Point mutations in a minibinder against an actinomycete ester cyclase

The target was an ester cyclase from Actinomycetes.

Target sequence: MTNDQLTRNKNLVADFIQDLFGKGDLTAVDRYLAADFVNHDPPFPGSPDGAAGMRGAAERFRTALPDWRTEVEHLVAEDDLVVEHFHARGTHVGELFGQPGTGRTLTLRGVQIFRIAGDRIVERWGRLDEAGLHTQLTTPWAGGD

Starting binder sequence: MLLIFDMEKNGKLYEVEAFINDKGVIVLVIDKETGELKAVKILDYKDFEEEAEELMEDEDFEVEVDEDDTEEEAELKAKAQAIANELIKKL

Backbone model:
């Protein structure tokens, strides 16, 4: 894998994340994901396979937190993989994981790993701080919201 | 679960972030002074436990825990420290 290809792979992932989660452009799943895209770690139980599940996840987060925004902490490419280490935040105004909007600022740290083939994303793995998010959703009193 | 802790080798300070759930673990090793991501390791949960237990049998391995950690947090942190220590040795 050439250095130019590694840079293109990083840019592809960064642009995908910005378009989908930053701008809320749900058409990004059609523009960036391969037709046979596989998400190994969908964040919601019962998500559809592939791109439809990814679209649904983005839609659910942005409905619950319309001001949801992500920042890339690290973006590293090696071979056909891109590692995206991020943090995100938003104001919790809609239902998320069974919890109605709390008005709190929610924060989330995570890592995503994408496999690239050609100019498309073909696979995703993810690990999110789900326990931290759950604590924020269920704590009885507002902290520094 | 996200565990964040510092580790040191030869005067160089690293921040370790371990993202853990029932499917697996991703461990990041970050140079704390430059902010550069130095290593990433991806393990399913079974491999994480097996590798961590094998590494923790090393008599020279020392685990750092916080008095405020729950029993579960301390156990997972020890395992993550073992994995991170091995990654840092290879840097």
């Amino acid at each position: 894998m050439t250095n130019d290809q590694l840079t293109r792979n990083k840019n592809l992932v960064a642009d995908f994340i910005q378009d989908l989660f930053g701008k809320g452009d749900l058409t990004a799943v059609d523009r960036y994901l391969a037709a046979d895209f596989v998400n190994h770690d969908p964040p919601f139980p019962g998500s559809p396979d592939g791109a439809a599940g990814m679209r649904g996840a983005a839609e659910r987060f942005r409905t619950a937190l319309p001001d949801w925004r992500t920042e890339v902490e690290h973006l590293v490419a090696e071979d056909d993989l891109v590692v995206e280490h991020f943090h995100a935040r938003g104001t919790h105004v809609g239902e998320l994981f069974g919890q109605p909007g709390t008005g709190r600022t929610l924060t989330l740290r995570g890592v995503q790993i994408f496999r690239i083939a050609g100019d498309r994303i073909v696979e995703r793995w993810g690990r999110l701080d789900e326990a931290g998010l759950h604590t924020q959703l269920t704590t009885p009193w507002a902290g520094g919201d | 679960m996200l565990l964040i802790f510092d580790m040191e080798k030869n005067g160089k300070l690293y921040e370790v972030e371990a993202f853990i759930n029932d499917k697996g673990v991703i461990v990041l090793v970050i140079d704390k002074e430059t902010g550069e991501l130095k290593a990433v390791k991806i393990l399913d949960y079974k491999d994480f436990e097996e590798e961590a237990e094998e590494l923790m049998e090393d008599e020279d391995f020392e685990v750092e825990v916080d008095e405020d950690d729950t029993e579960e947090e301390a156990e997972l942190k020890a395992k993550a420290q073992a994995i991170a220590n091995e990654l840092i040795k290879k840097l």

All structures and effects described here were predicted computationally and assessed at the binding interface, not measured.

The starting design served as the first parent. The mutation G24Q replaced a glycine in the binder's third strand that formed a backbone hydrogen bond with target R127. This variant was far less likely to bind, by the model. It could not be placed reliably on the target, possibly because this position has little room for a side chain or needs the backbone geometry that glycine allows.

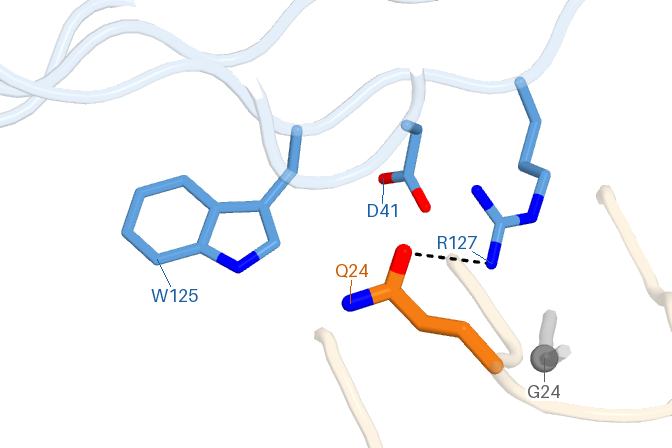
Binder mutation G24Q with target D41, W125 and R127, showing the old residue in gray, the new one in orange and the target's residues in blue. In every panel, a dashed line is a polar contact in that particular model; the discussion ignores those that don't recur across predictions.

G35S altered a glycine in the fourth strand that made a backbone hydrogen bond with target H74. The change was predicted to be tolerated, with no clear gain, and was not kept. Serine preserved the bond, suggesting that a small side chain could fit here.

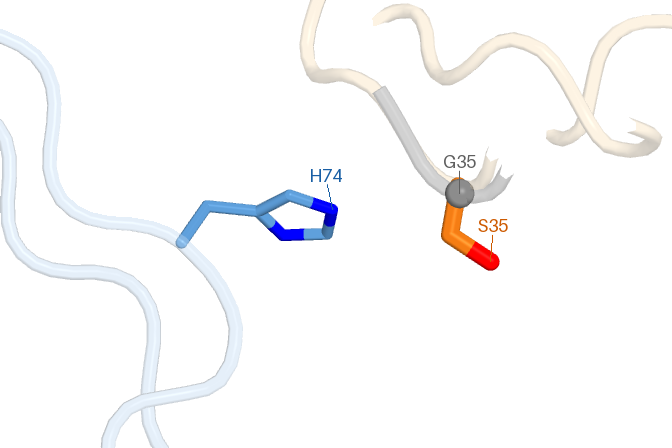
Binder mutation G35S beside target H74.

In the second strand, E17D shortened a glutamate that had a hydrogen bond to target H85 and a salt bridge to target R109. It was predicted to impair binding. No dependable bound arrangement emerged, so the cause was uncertain, although aspartate may have been too short to reach these partners.

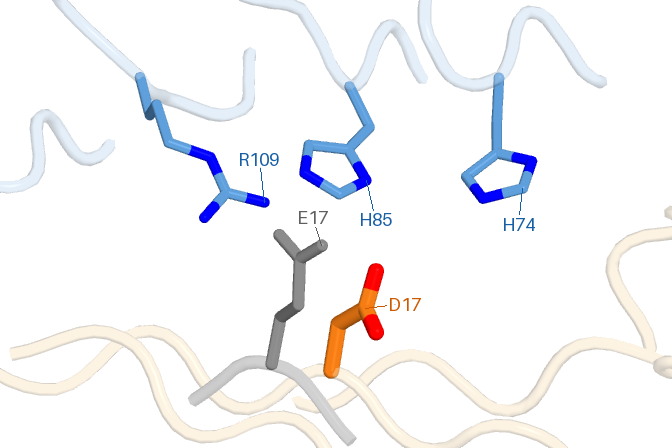
Binder mutation E17D with target H74, H85 and R109.

L37T replaced a fourth-strand leucine that rested against target H74 and V76. The model judged this variant less likely to bind and did not settle on a position for it. The smaller, more polar threonine may have covered that patch less well than leucine.

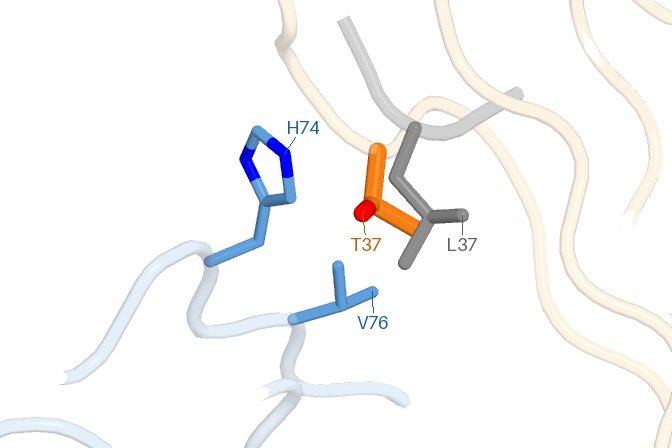
Binder mutation L37T near target H74 and V76.

N21D introduced a negative charge in the second strand, where the asparagine had only grazed target R127 and E130. The variant was predicted to bind more tightly and became the parent. The aspartate formed a salt bridge with target R127, and the gain probably came from turning a marginal contact into a charge pair with almost no change in size.

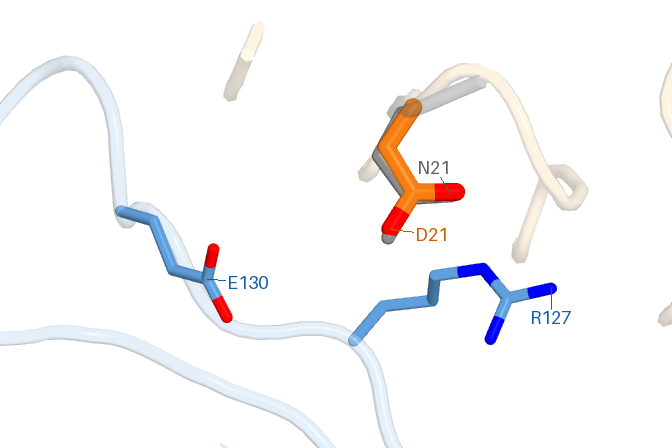
Binder mutation N21D with target R127 and E130.

K46E reversed the charge of a lysine in the binder's first helix that had no consistent contact with the target. Predicted binding was essentially unchanged, and the parent was retained. The glutamate also found no lasting partner, which probably explained the lack of effect.

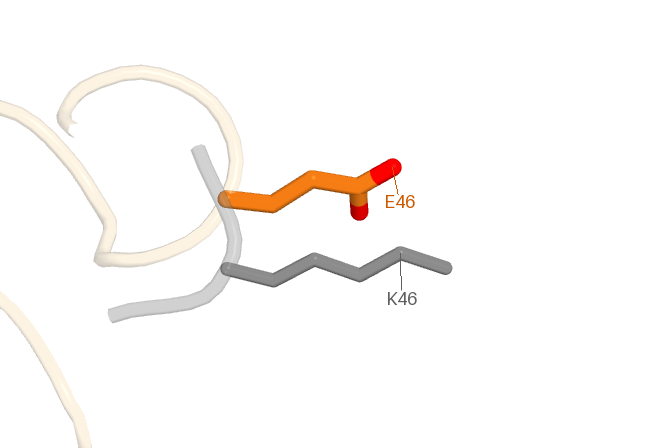
Binder mutation K46E, with no target residue close enough to be drawn.

G35N placed an asparagine at the glycine whose backbone bonded to target H74. It was predicted to improve binding greatly, making N21D/G35N the parent. The backbone bond persisted, and elsewhere binder I26 gained a contact with target G126. Asparagine may have subtly changed how the binder's strands sat on the target, but the local contacts did not explain its advantage over glycine or serine.

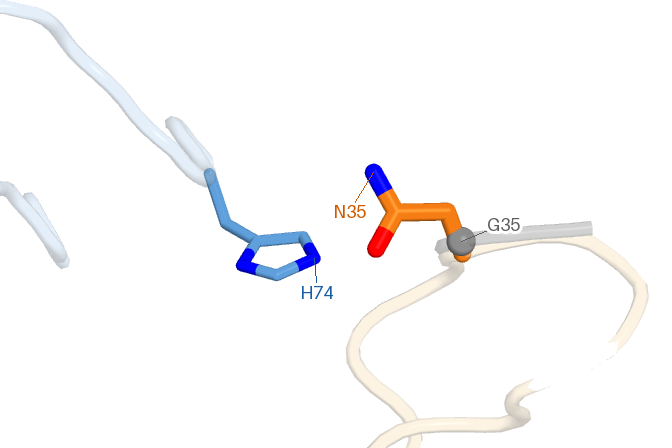
Binder mutation G35N beside target H74.

N35K then exchanged that asparagine, with its backbone bond to target H74, for lysine. The variant was predicted to bind far more weakly, so asparagine stayed. The bond was present with lysine too and could not account for the difference. A long, positively charged side chain may have suited the surroundings poorly.

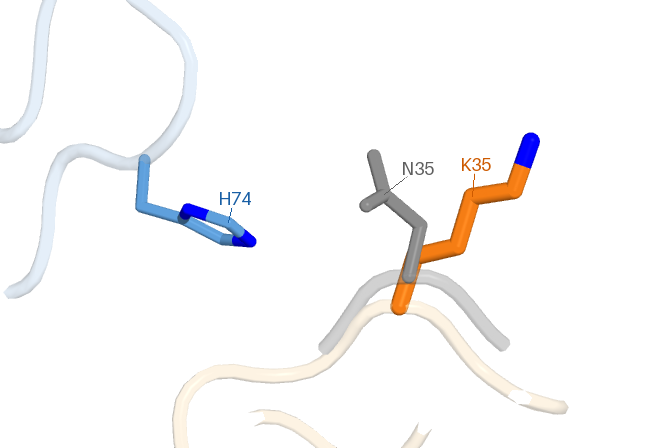
Binder mutation N35K beside target H74.

V40F enlarged a fourth-strand valine that lay against target V83. This mutation was predicted to be severely damaging. Phenylalanine still touched target V83, and binder I26 gained a contact with target I113, so the contacts offered no clear cause. One possibility was that the bulky ring disturbed the fit of the two surfaces.

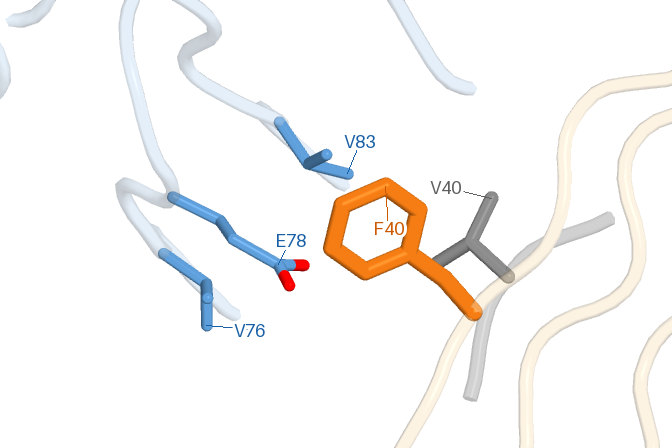
Binder mutation V40F with target V76, E78 and V83.

In the third strand, I26Q substituted glutamine for an isoleucine nestled against target V111, G126 and R127. By the model, binding became much less likely. Glutamine kept the contacts with target V111 and R127 but not G126. A flexible, polar amide was probably a poor replacement for a branched hydrocarbon at a site that included the target's nonpolar V111.

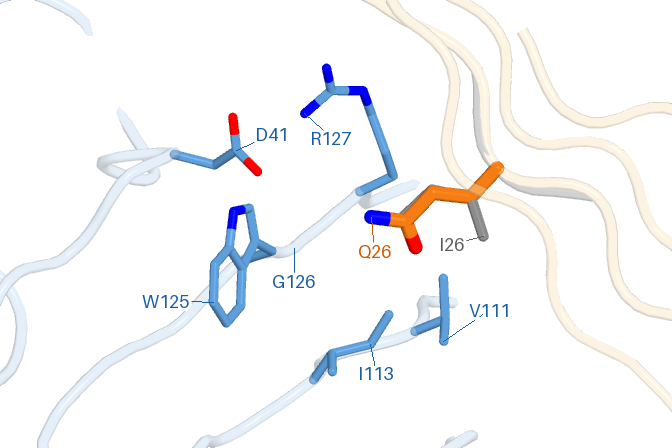
Binder mutation I26Q with target residues including V111, G126 and R127.

I42L changed the branching of a fourth-strand residue that contacted target I113. The mutation was predicted to be advantageous and was carried forward, giving the parent N21D/G35N/I42L. Leucine lay against target W125 instead. Because the two isomers are similarly hydrophobic, the benefit probably reflected shape, with leucine better placed to meet the broad tryptophan ring.

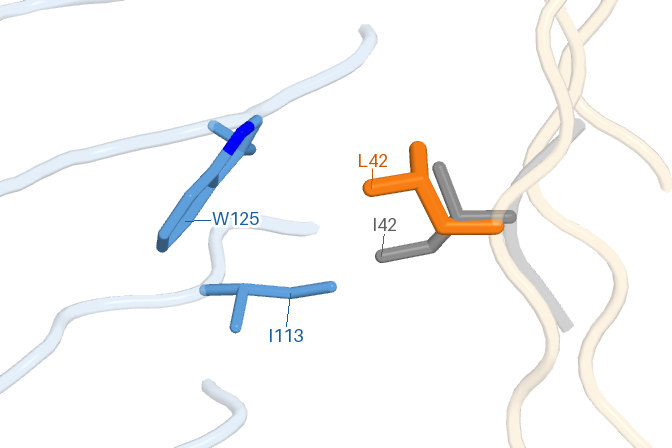
Binder mutation I42L with target I113 and W125.

D21E lengthened the aspartate that both leaned on target R127 and formed a salt bridge with it. Weaker binding was predicted. Glutamate still touched the arginine but lost the salt bridge, while binder K23 gained packing and a backbone hydrogen bond with the same arginine, bringing two positive charges close together. The placement of the negative charge therefore appeared to matter, and the shorter acid was retained.

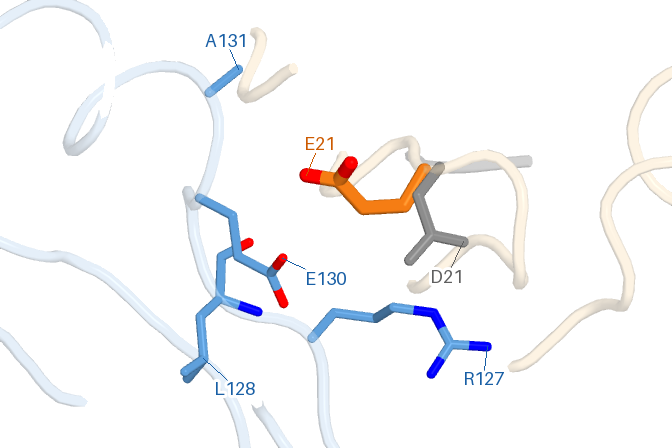
Binder mutation D21E with target R127, L128, E130 and A131.

V40P put proline in place of the valine contacting target V83. This was predicted to impair binding. The contact survived, so the cause may have lain in the backbone, since proline lacks an amide hydrogen and tends to distort a strand.

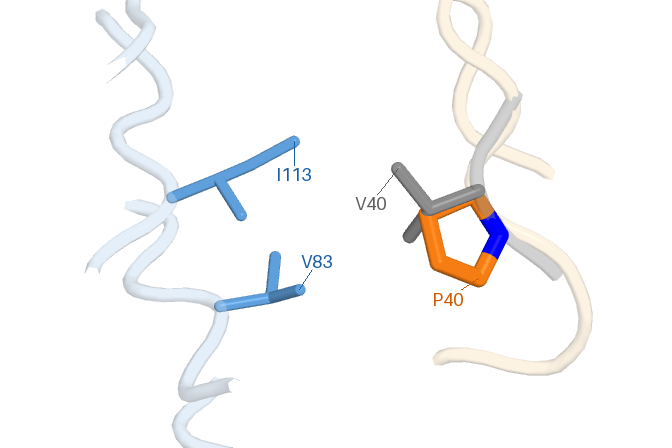
Binder mutation V40P with target V83 and I113.

L37K introduced a positive charge at the leucine covering target H74 and V76. The resulting variant was far less likely to bind, by the model. Lysine made no stable contact, and the interface rearranged. Binder D21 and L28 no longer packed against target R127 and V111, respectively, and binder N35 lost its backbone bond to target H74. Binder K38 met target H74 and V76 instead, and binder I4 reached target R109. Removing a hydrophobic anchor had apparently allowed the binder to shift.

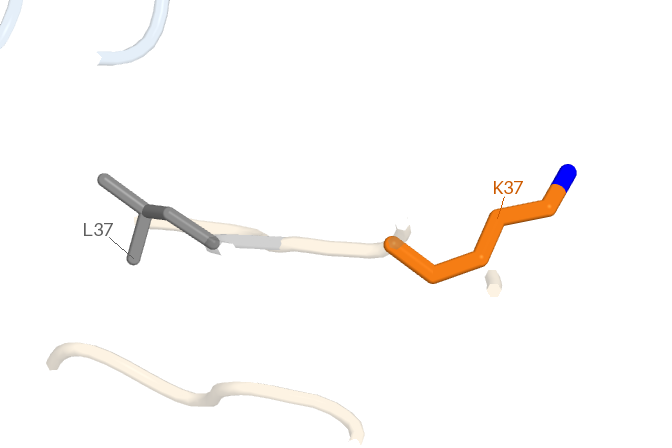
Binder mutation L37K, with the old binder laid onto the new pose and no target residue close enough to be drawn.

E17D was tested again, now in the N21D/G35N/I42L parent, where the glutamate still bonded to target H85 and R109. This time it was predicted to be tolerated, though without benefit, and it was not adopted. Aspartate only brushed target H85 and made no salt bridge, while binder L2 gained a backbone hydrogen bond to target D129. That bond, or the mutations already carried forward, may have offset a loss that the starting design could not absorb.

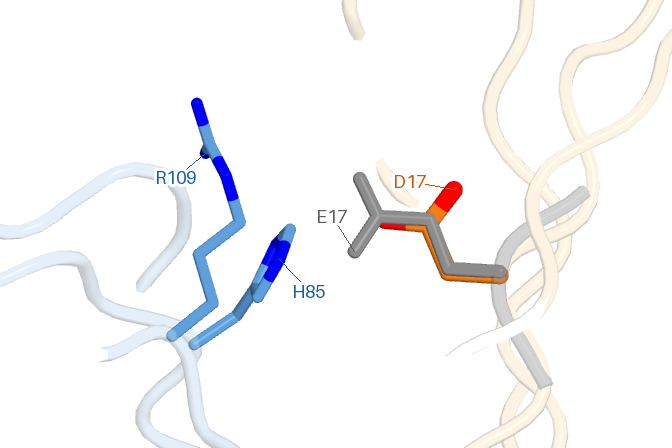
Binder mutation E17D with target H85 and R109.

K23Q removed the charge from a loop lysine that, in this parent, made only glancing contact with target R127. The variant was about as likely to bind, by the model, and lysine was kept. Glutamine touched the arginine just as lightly, suggesting that neither side chain contributed much.

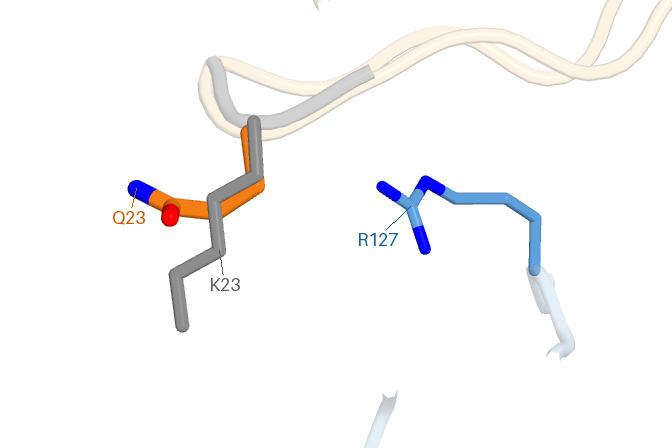
Binder mutation K23Q near target R127.

K46E was also repeated in this parent, whose helix lysine still lacked a regular partner on the target. The predicted effect was again neutral, and the parent stood. Glutamate made no persistent contact either, consistent with a position outside the interface.

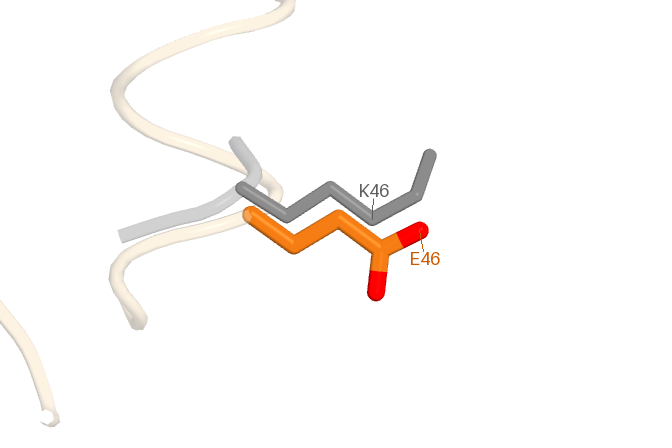
Binder mutation K46E, with no target residue near enough to appear.

L37P replaced the leucine lying against target H74 and V76 with proline. The variant was predicted to bind more weakly. Proline maintained both contacts, but binder L28 lost its contact with target V111. The rigid ring may have distorted the fourth strand or filled the site less fully than leucine.

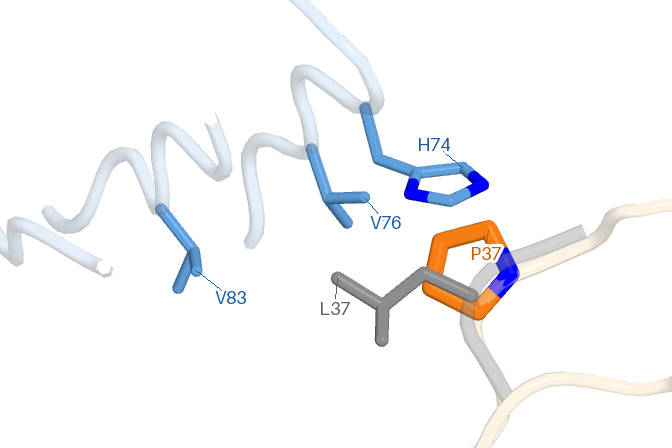
Binder mutation L37P with target H74, V76 and V83.

F19D exchanged a second-strand phenylalanine, which spanned target R109, G110, V111 and R127, for aspartate. It was predicted to impair binding severely. Of those contacts, aspartate kept only R127. Packing was also lost between binder L2 and target R109, binder D21 and target R127, and binder I26 and target G126. Despite the two nearby arginines, a negative charge seemed unable to replace the broad surface of the ring.

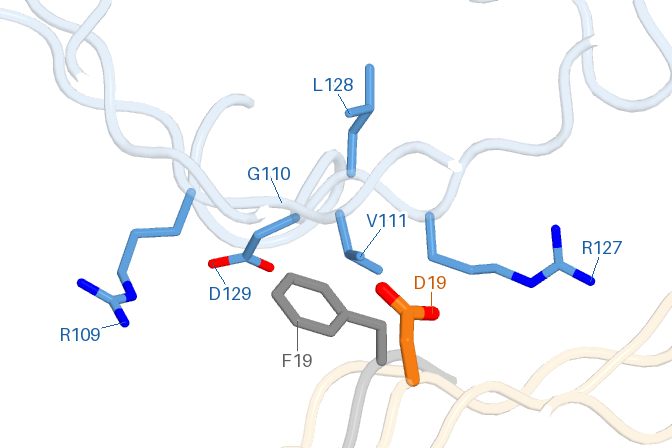
Binder mutation F19D with target residues including R109, G110, V111 and R127.

The best design overall was N21D/G35N/I42L. By the model, it was far more likely to bind than the starting design, and its interface was predicted with confidence.

Final binder sequence: MLLIFDMEKNGKLYEVEAFIDDKGVIVLVIDKETNELKAVKLLDYKDFEEEAEELMEDEDFEVEVDEDDTEEEAELKAKAQAIANELIKKL

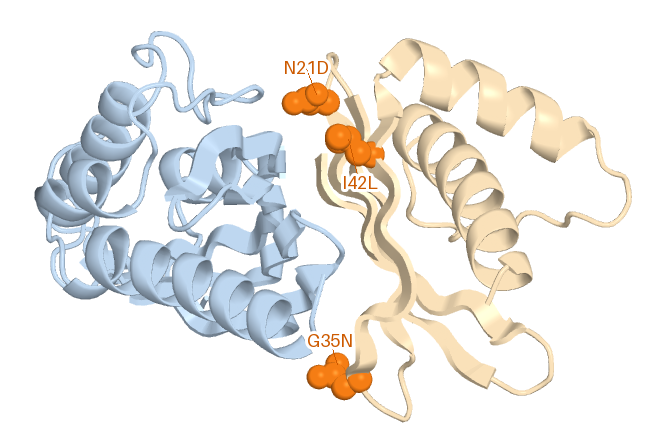
The final complex, with the target in pale blue, the binder in pale orange and the side chains of N21D/G35N/I42L as orange spheres.

Taken together, the predictions favored a binder whose strands laid well-fitted hydrophobic side chains on the target's strands. These were an aromatic F19 across target R109 to V111 and R127, an aliphatic I26 at target V111 and G126, L37 at target H74 and V76, a compact V40 at target V83, and L42 at target W125. Binder L2, L28 and I30 added contacts but were not varied. Among polar interactions, the model preferred aspartate at binder position 21 to pair with target R127, and asparagine at position 35, where the backbone bonded to target H74. It also favored keeping binder G24 beside target R127, and binder E17 opposite target H85 and R109, although the later parent tolerated aspartate at position 17.

Binder positions 23 and 46 were indifferent to the mutations tried. The predictions argued against polar or charged replacements at binder positions 19, 26 and 37, proline at 37 or 40, a bulky ring at 40, glutamine at 24, lysine at 35 and the longer acid at 21.